# Designing a minibinder for a Vibrio tail fiber assembly protein

The target is a tail fiber assembly protein from Vibrio.

Target sequence: MKNVDVETPEAQIIHEQVYFGHGEKQITLIWNGISDKPDPEGDWIEMHGPKPIMGRYYADQDGTWKPLSQENYELEILQVDEVRRNAYFQFVSPLIEEAKIKRDLIKTPEAIAEAEELDRQTLAARLKIQQEHPWPKLPDSA

Starting binder: SEAVRRLIREIQEAADRFAAEAQRAAAEGSARALEELEEAERRAAREQAEQIERDFPAGSPDRRQLERVLLILFGDLDQEGADYVVDILRRLRR

Folding the sequences together gives this model.
């Protein structure tokens, strides 16, 4: 007859929880130490501890959760604004200018039809920029 | 401050109007109407920022409260409604 030791709950293997924060997104990830480690493509930061329960925090490069201060939130908004403005200049403004030339200077039926297609491309490009660069959200506790 | 509350309500109402008009112009597929709206929006944001600079000097308690409440308002707006407020914030930083 085999003797089997009964393990107590304290004897169960409990893996250390490892917390990751995302440098560009307001998300966190908990890794249990058992599954495949999260992708380290430079966007995930290993944190010294869990994200605080109350309020909103961002993952700083030093591995600490920093509260979204008014100044940090404002800087993040202005950074997104700059990226959006650069993208609009690069991808939207040329379409608008070409459509104006075709509609207002050339004016042939063919040019007007081309301007209408450029208008559709303009609206699609604007939407894509907004979707790729969403405005940051204010912390719930702020 | 009552002055701050009145101004924030004014800004919120303008942001909501611009967002509704932008959504309508986009739904109609009118890139020209959207461009004209954005020009009006920029003019309104400039005028609002100039009023804030006149009425709430940088560093004053009311100015700091206004800037905090503007960030709260910005966080509650949808993506289309936020453009007006961000333009105001950008102008105030400069």
């Amino acid at each position: 007859m085999k003797n089997v030791d009964v393990e107590t709950p304290e004897a169960q293997i409990i893996h250390e929880q490892v917390y990751f924060g995302h440098g560009e997104k307001q998300i966190t990830l908990i890794w249990n130490g058992i599954s495949d480690k999260p992708d380290p493509e430079g966007d995930w930061i290993e944190m010294h501890g869990p994200k605080p329960i109350m309020g909103r925090y961002y993952a700083d490069q030093d591995g600490t959760w920093k509260p979204l201060s008014q100044e940090n939130y404002e800087l993040e908004i202005l950074q997104v604004d700059e990226v959006r403005r650069n993208a609009y200049f690069q991808f939207v403004s040329p379409l608008i200018e070409e459509a104006k030339i075709k509609r207002d200077l050339i004016k042939t039926p063919e040019a007007i039809a081309e301007a209408e297609e450029l208008d559709r491309q303009t609206l699609a490009a604007r939407l894509k920029i907004q979707q790729e660069h969403p405005w940051p959200k204010l912390p719930d506790s702020a | 401050s009552e002055a701050v509350r009145r101004l924030i309500r004014e800004i919120q109402e303008a942001a909501d109007r611009f967002a509704a008009e932008a959504q309508r112009a986009a739904a109609e597929g009118s890139a020209r109407a959207l461009e004209e709206l954005e020009e009006a929006e920029r003019r309104a944001a400039r005028e609002q920022a100039e009023q804030i600079e006149r009425d709430f000097p940088a560093g004053s308690p009311d100015r700091r409260q206004l800037e905090r409440v503007l960030l709260i308002l910005f966080g509650d707006l949808d993506q289309e409604g936020a453009d007006y407020v961000v333009d105001i914030l950008r102008r105030l930083r400069r």

All structures and changes in binding described here are computed predictions, unconfirmed by measurement.

## Glutamine 79 to lysine

Problem: Binder Gln79 hydrogen-bonds to target Arg84 and Trp135 and rests against Pro134. How does lysine fare here?

Solution: The mutation is expected to hurt, so the starting design remains the baseline. No reliable binding arrangement emerges, perhaps because lysine brings positive charge near target Arg84.

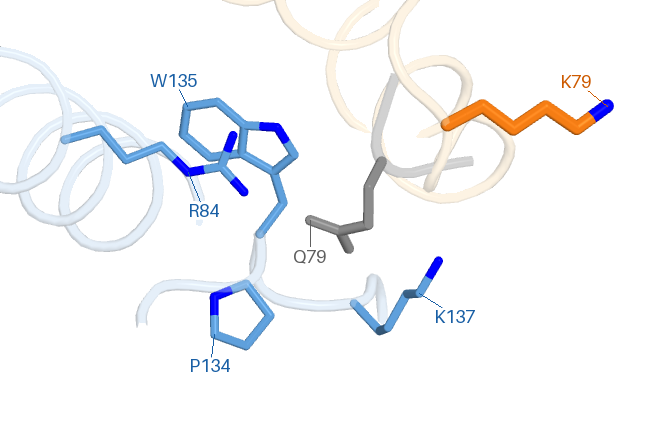
Glutamine 79 to lysine, overlaid on the baseline near target Arg84 and Trp135, with the old side chain gray, the new orange and target residues blue. Only one of the repeated predictions is pictured each time, with dashes for its possible hydrogen bonds; the text follows the consensus of the predictions, so the two can differ.

## Glutamine 79 to aspartate, aspartate 83 to leucine

Problem: Binder Gln79 and Asp83 both bond to target Arg84 and Trp135. What if the acid moves to 79 and leucine fills 83?

Solution: This is expected to help greatly and becomes the baseline. Asp79 forms a salt bridge with target Arg84 and hydrogen-bonds to Gln130 and Trp135, while Leu83 lies against Trp135. Both pairings make chemical sense, but neither can take sole credit.

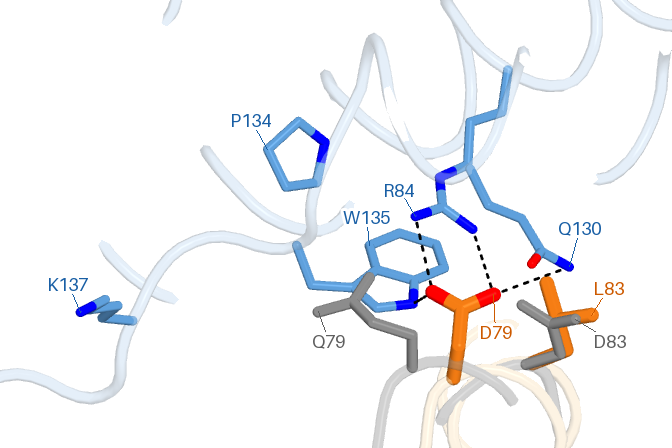
Glutamine 79 to aspartate and aspartate 83 to leucine, near target Arg84, Gln130 and Trp135.

## Arginine 32 to glutamate, leucine 71 to alanine, glutamate 80 to tyrosine, leucine 83 to alanine

Problem: Binder Arg32 pairs with target Asp104, Leu71 touches Gln70, Tyr73 and Glu74, Glu80 bonds to Gln130, and Leu83 meets Trp135. What does replacing all four do?

Solution: The combination is expected to hurt badly. The bonds to target Asp104 and Gln130 vanish, Ala71 loses Gln70, and Ala83 leaves Trp135. These losses may add up.

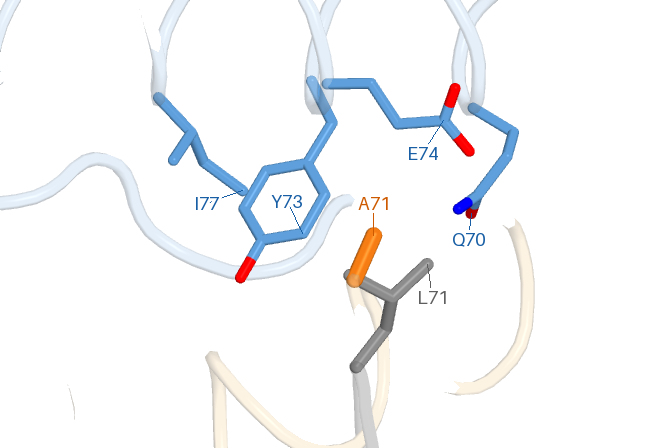
Leucine 71 to alanine, near target Gln70, Tyr73 and Glu74.

## Alanine 19 to serine

Problem: Binder Ala19, in the first helix, has no lasting target contact. Does serine matter here?

Solution: It is expected to help and joins the baseline. Ser19 also stays clear of the target. Binder Asp79 gains a backbone hydrogen bond to target Trp135, but the link to this mutation is unexplained.

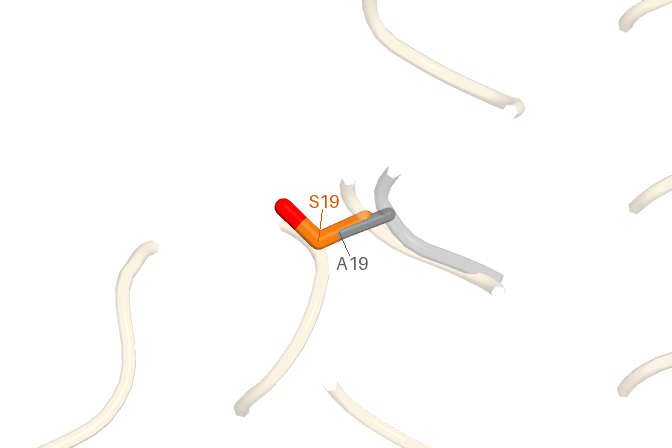
Alanine 19 to serine, with no target residue nearby.

## Alanine 82 to threonine, arginine 90 to glutamine

Problem: Binder Ala82 grazes target Trp135, while Arg90 bonds to Asp81, Glu82 and the Leu78 backbone. How do two neutral polar residues compare?

Solution: They are expected to hurt severely, and the modelled placement becomes uncertain. Glutamine cannot form arginine's salt bridges, a plausible cause, though threonine may contribute.

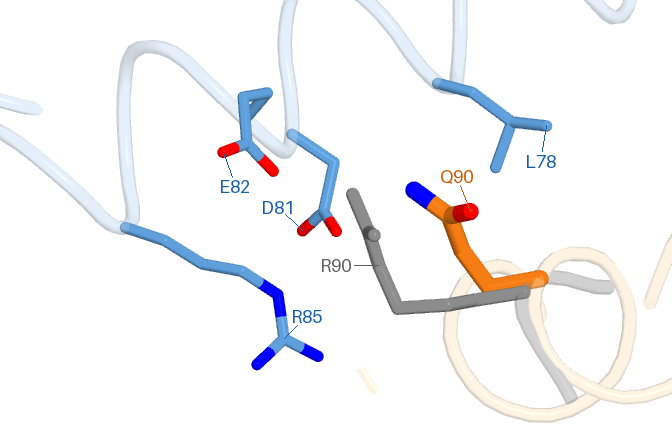
Arginine 90 to glutamine, overlaid on the baseline near target Asp81 and Glu82.

## Leucine 77 to asparagine

Problem: Binder Leu77 sits in a loop without steady target contact. What does asparagine do?

Solution: The mutation is expected to hurt considerably. Asn77 makes no lasting contact either, but binder Asp79 loses its backbone bond to target Trp135. Leucine may help position the fourth helix.

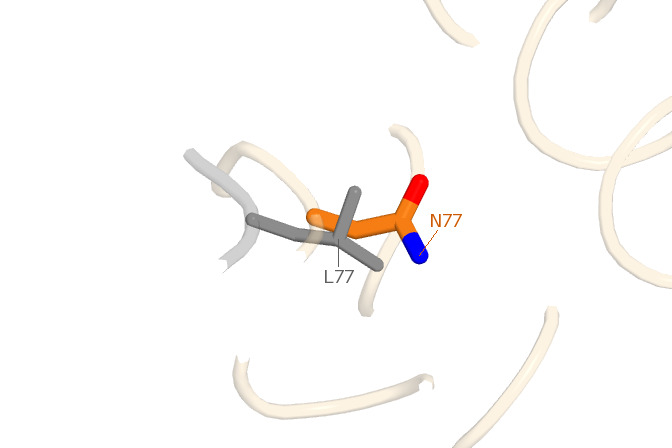
Leucine 77 to asparagine, with no target residue nearby.

## Glutamate 38 to serine, alanine 82 to methionine

Problem: Binder Glu38 bonds to target Tyr88 and Arg126, and Ala82 brushes Trp135. What follows from shortening one and lengthening the other?

Solution: The pair is expected to hurt. Met82 settles against target Trp135, but Ser38 loses both bonds, which may outweigh the added packing.

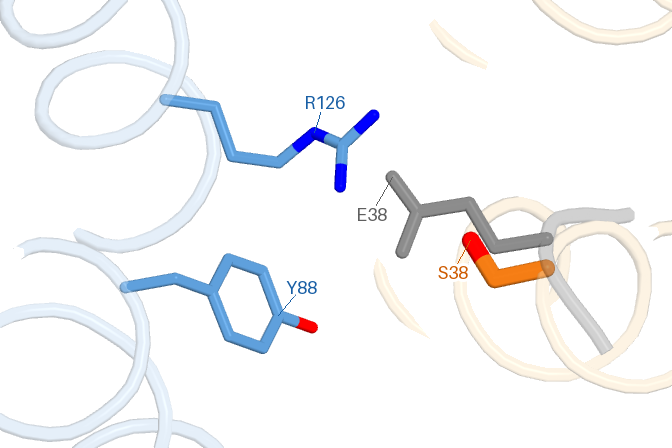
Glutamate 38 to serine, near target Tyr88 and Arg126.

## Phenylalanine 74 to isoleucine, aspartate 79 to glycine

Problem: Binder Phe74 nestles against target Tyr73, Ile77 and Trp135, while Asp79 engages Arg84, Gln130 and Trp135. How do smaller residues fare?

Solution: This design is expected to hurt greatly, and no dependable complex is predicted. Isoleucine may cover the hydrophobic patch poorly, while glycine removes side-chain contacts and could loosen the helix.

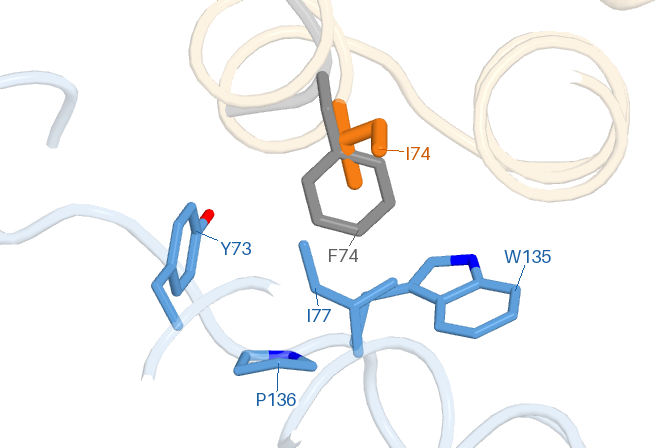
Phenylalanine 74 to isoleucine, overlaid on the baseline near target Tyr73, Ile77 and Trp135.

## Arginine 68 to valine, leucine 77 to tyrosine

Problem: Binder Arg68 leans on target Gln70, and Leu77 has no regular target partner. What do valine and tyrosine change?

Solution: Together they are expected to hurt. Val68 hardly reaches target Gln70, and Tyr77 gains no contact. The binder shifts, losing hydrogen bonds to target Tyr88, Gln130 and Trp135, possibly because the loop is disturbed.

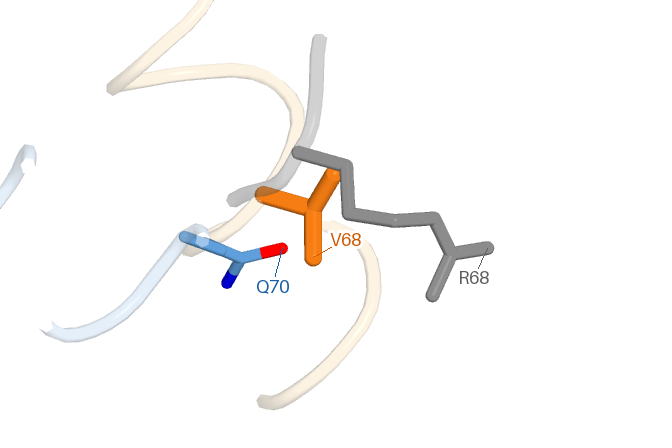
Arginine 68 to valine, near target Gln70.

## Glutamate 80 to lysine

Problem: Binder Glu80 hydrogen-bonds to target Gln130. What does reversing its charge do?

Solution: The reversal is expected to hurt. The bond disappears, and Lys80 sits near target Arg126, where like charges probably repel. Binder Glu38 also loses its bond to target Tyr88.

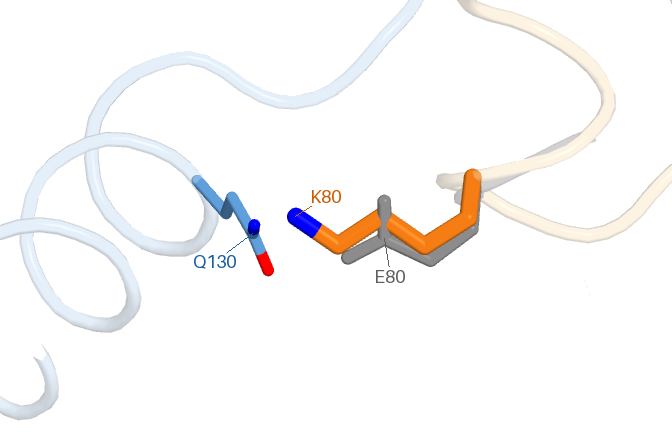
Glutamate 80 to lysine, near target Gln130, with the old binder overlaid on the new arrangement.

## Alanine 31 to valine

Problem: Binder Ala31 fits against target Asp119, Thr122 and Leu123. How does the larger valine compare?

Solution: Valine is expected to help and enters the baseline. It keeps those contacts and reaches target Ile96, as binder Glu35 now does too. The extra methyl groups probably fill spare hydrophobic space.

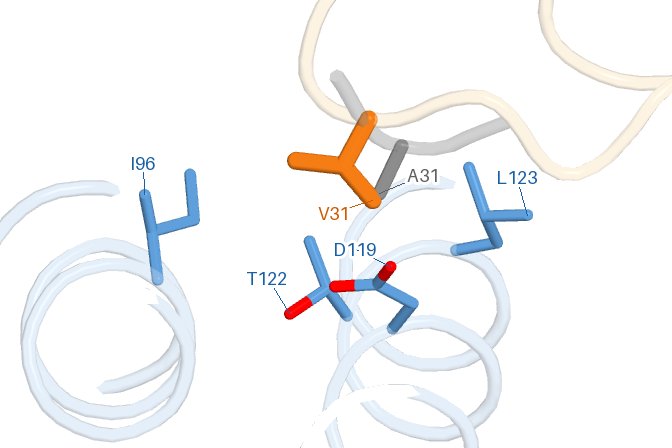
Alanine 31 to valine, among target Ile96, Asp119, Thr122 and Leu123.

## Alanine 26 to valine, valine 31 to histidine

Problem: Binder Ala26 skims target Leu123, and Val31 touches Ile96, Asp119, Thr122 and Leu123. What does more bulk at both positions do?

Solution: It is expected to hurt substantially. Contacts at both positions persist, but binder Glu35 loses target Ile96, and binder Glu38 its bond to target Tyr88. Histidine may be too large or polar, although Val26 could share responsibility.

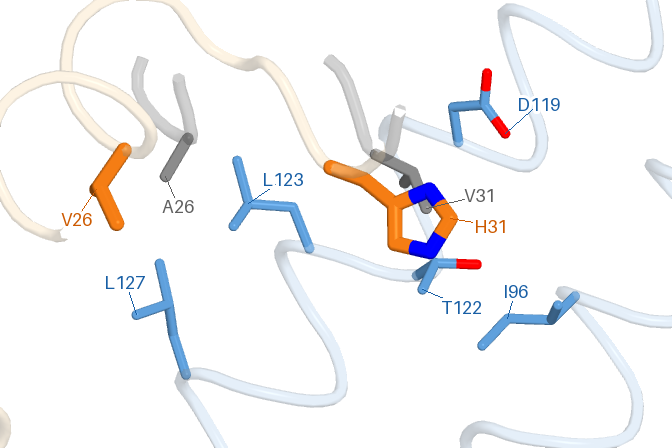
Valine 31 to histidine and alanine 26 to valine, near target Ile96, Thr122 and Leu123.

## Aspartate 79 to tyrosine

Problem: Binder Asp79 pairs with target Arg84 and contacts Gln130 and Trp135. How does an aromatic ring compare?

Solution: Predicted binding is about unchanged, so aspartate stays. Tyr79 lies against those same target residues and hydrogen-bonds to the His133 backbone, apparently offsetting the lost salt bridge.

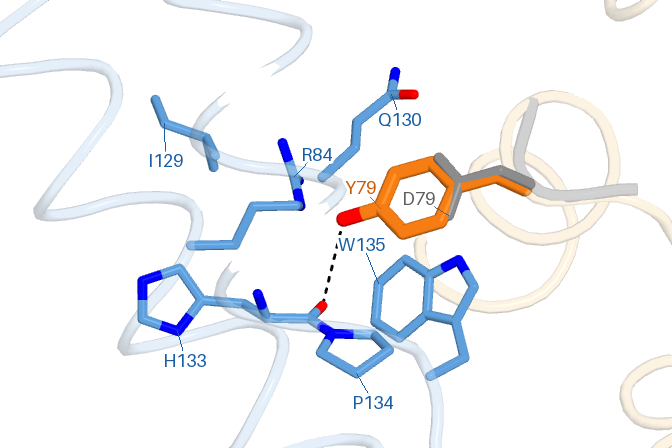
Aspartate 79 to tyrosine, near target Arg84, Gln130, His133 and Trp135.

## Glutamine 12 to arginine, glutamine 65 to glutamate, aspartate 76 to glutamate, leucine 83 to alanine

Problem: Binder Gln12, Gln65 and Asp76 lack steady target contacts, while Leu83 rests on target Trp135. What comes of changing them together?

Solution: The set is expected to help, and all four are carried forward. The first three still make no lasting contact, and Ala83 only grazes target Trp135. The contacts leave the gain unexplained, but leucine at 83 appears dispensable.

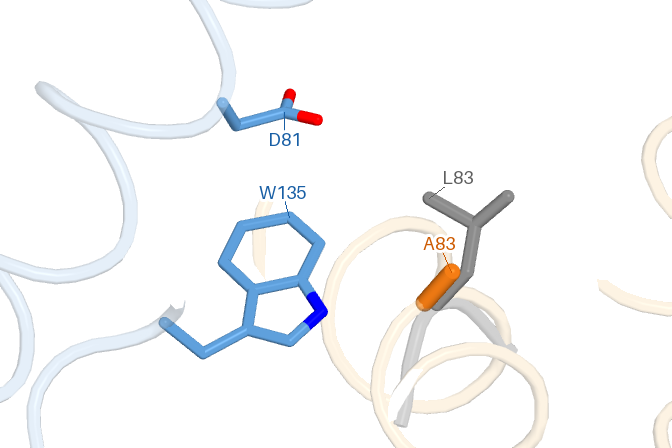
Leucine 83 to alanine, near target Asp81 and Trp135.

## Glutamate 35 to glutamine, leucine 71 to tyrosine, valine 86 to lysine, leucine 89 to glutamine

Problem: Binder Glu35 meets target Ile96 and Lys100, Leu71 touches Tyr73 and Glu74, Val86 covers Ile77, Asp81 and Trp135, and Leu89 brushes Glu74 and Leu78. How do these replacements fare?

Solution: They are expected to hurt heavily. The binder shifts: Gln35 loses the salt bridge to target Lys100, Tyr71 trades Tyr73 for Ile77, Lys86 retains only Asp81, and Gln89 loses contact. Lost charge pairing and hydrophobic packing may both matter.

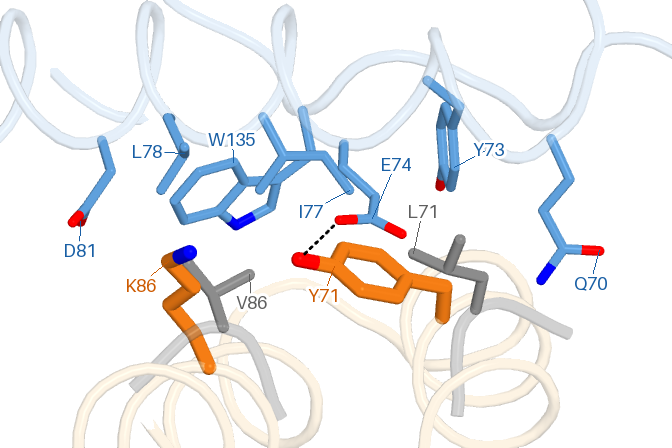
Leucine 71 to tyrosine and valine 86 to lysine, near target Tyr73, Ile77, Asp81 and Trp135.

## Leucine 34 to histidine, glutamate 35 to aspartate

Problem: Binder Leu34 lies along target Arg126, while Glu35 touches Ile96 and pairs with Lys100. What do histidine and a shorter acid do?

Solution: The pair is expected to hurt markedly. His34 adds contact with target Leu123, but Asp35 seems too short to pair with Lys100. Binder Glu80 also loses a salt bridge to target Arg126. Either mutation could be responsible.

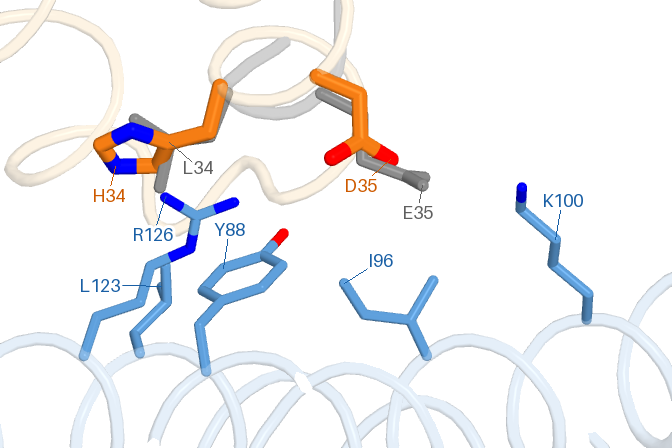
Leucine 34 to histidine and glutamate 35 to aspartate, near target Lys100, Leu123 and Arg126.

## What the predictions favor

The best design carries Arg12, Ser19, Val31, Glu65, Glu76, Asp79 and Ala83. It has a confidently modelled interface and is predicted to bind far better than the starting design.

Final sequence: SEAVRRLIREIREAADRFSAEAQRAAAEGSVRALEELEEAERRAAREQAEQIERDFPAGSPDRRELERVLLILFGELDDEGAAYVVDILRRLRR

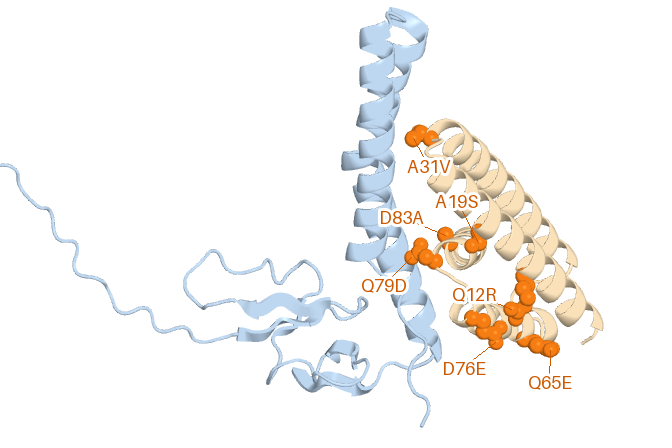
The final complex, with the target pale blue, the binder pale orange and mutated side chains as orange spheres.

The predictions favor hydrophobic side chains on two patches. Binder Val31 suits the site around target Ile96 and Leu123, with binder Leu34 alongside. Binder Leu71, Phe74 and Val86 together cover target Tyr73, Ile77 and Trp135.

They also favor complementary charges: binder Glu35 with target Lys100, binder Glu38 and Glu80 with target Arg126, and binder Arg90 with target Asp81. Facing target Arg84, binder position 79 accepts aspartate or tyrosine.

On the binder, the predictions argue against lysine at 79 or 80 and asparagine at 77. Histidine at 31, shorter side chains at 35 or 38, and replacing Phe74, Val86 or Arg90 also look risky, though these were tested only alongside other mutations.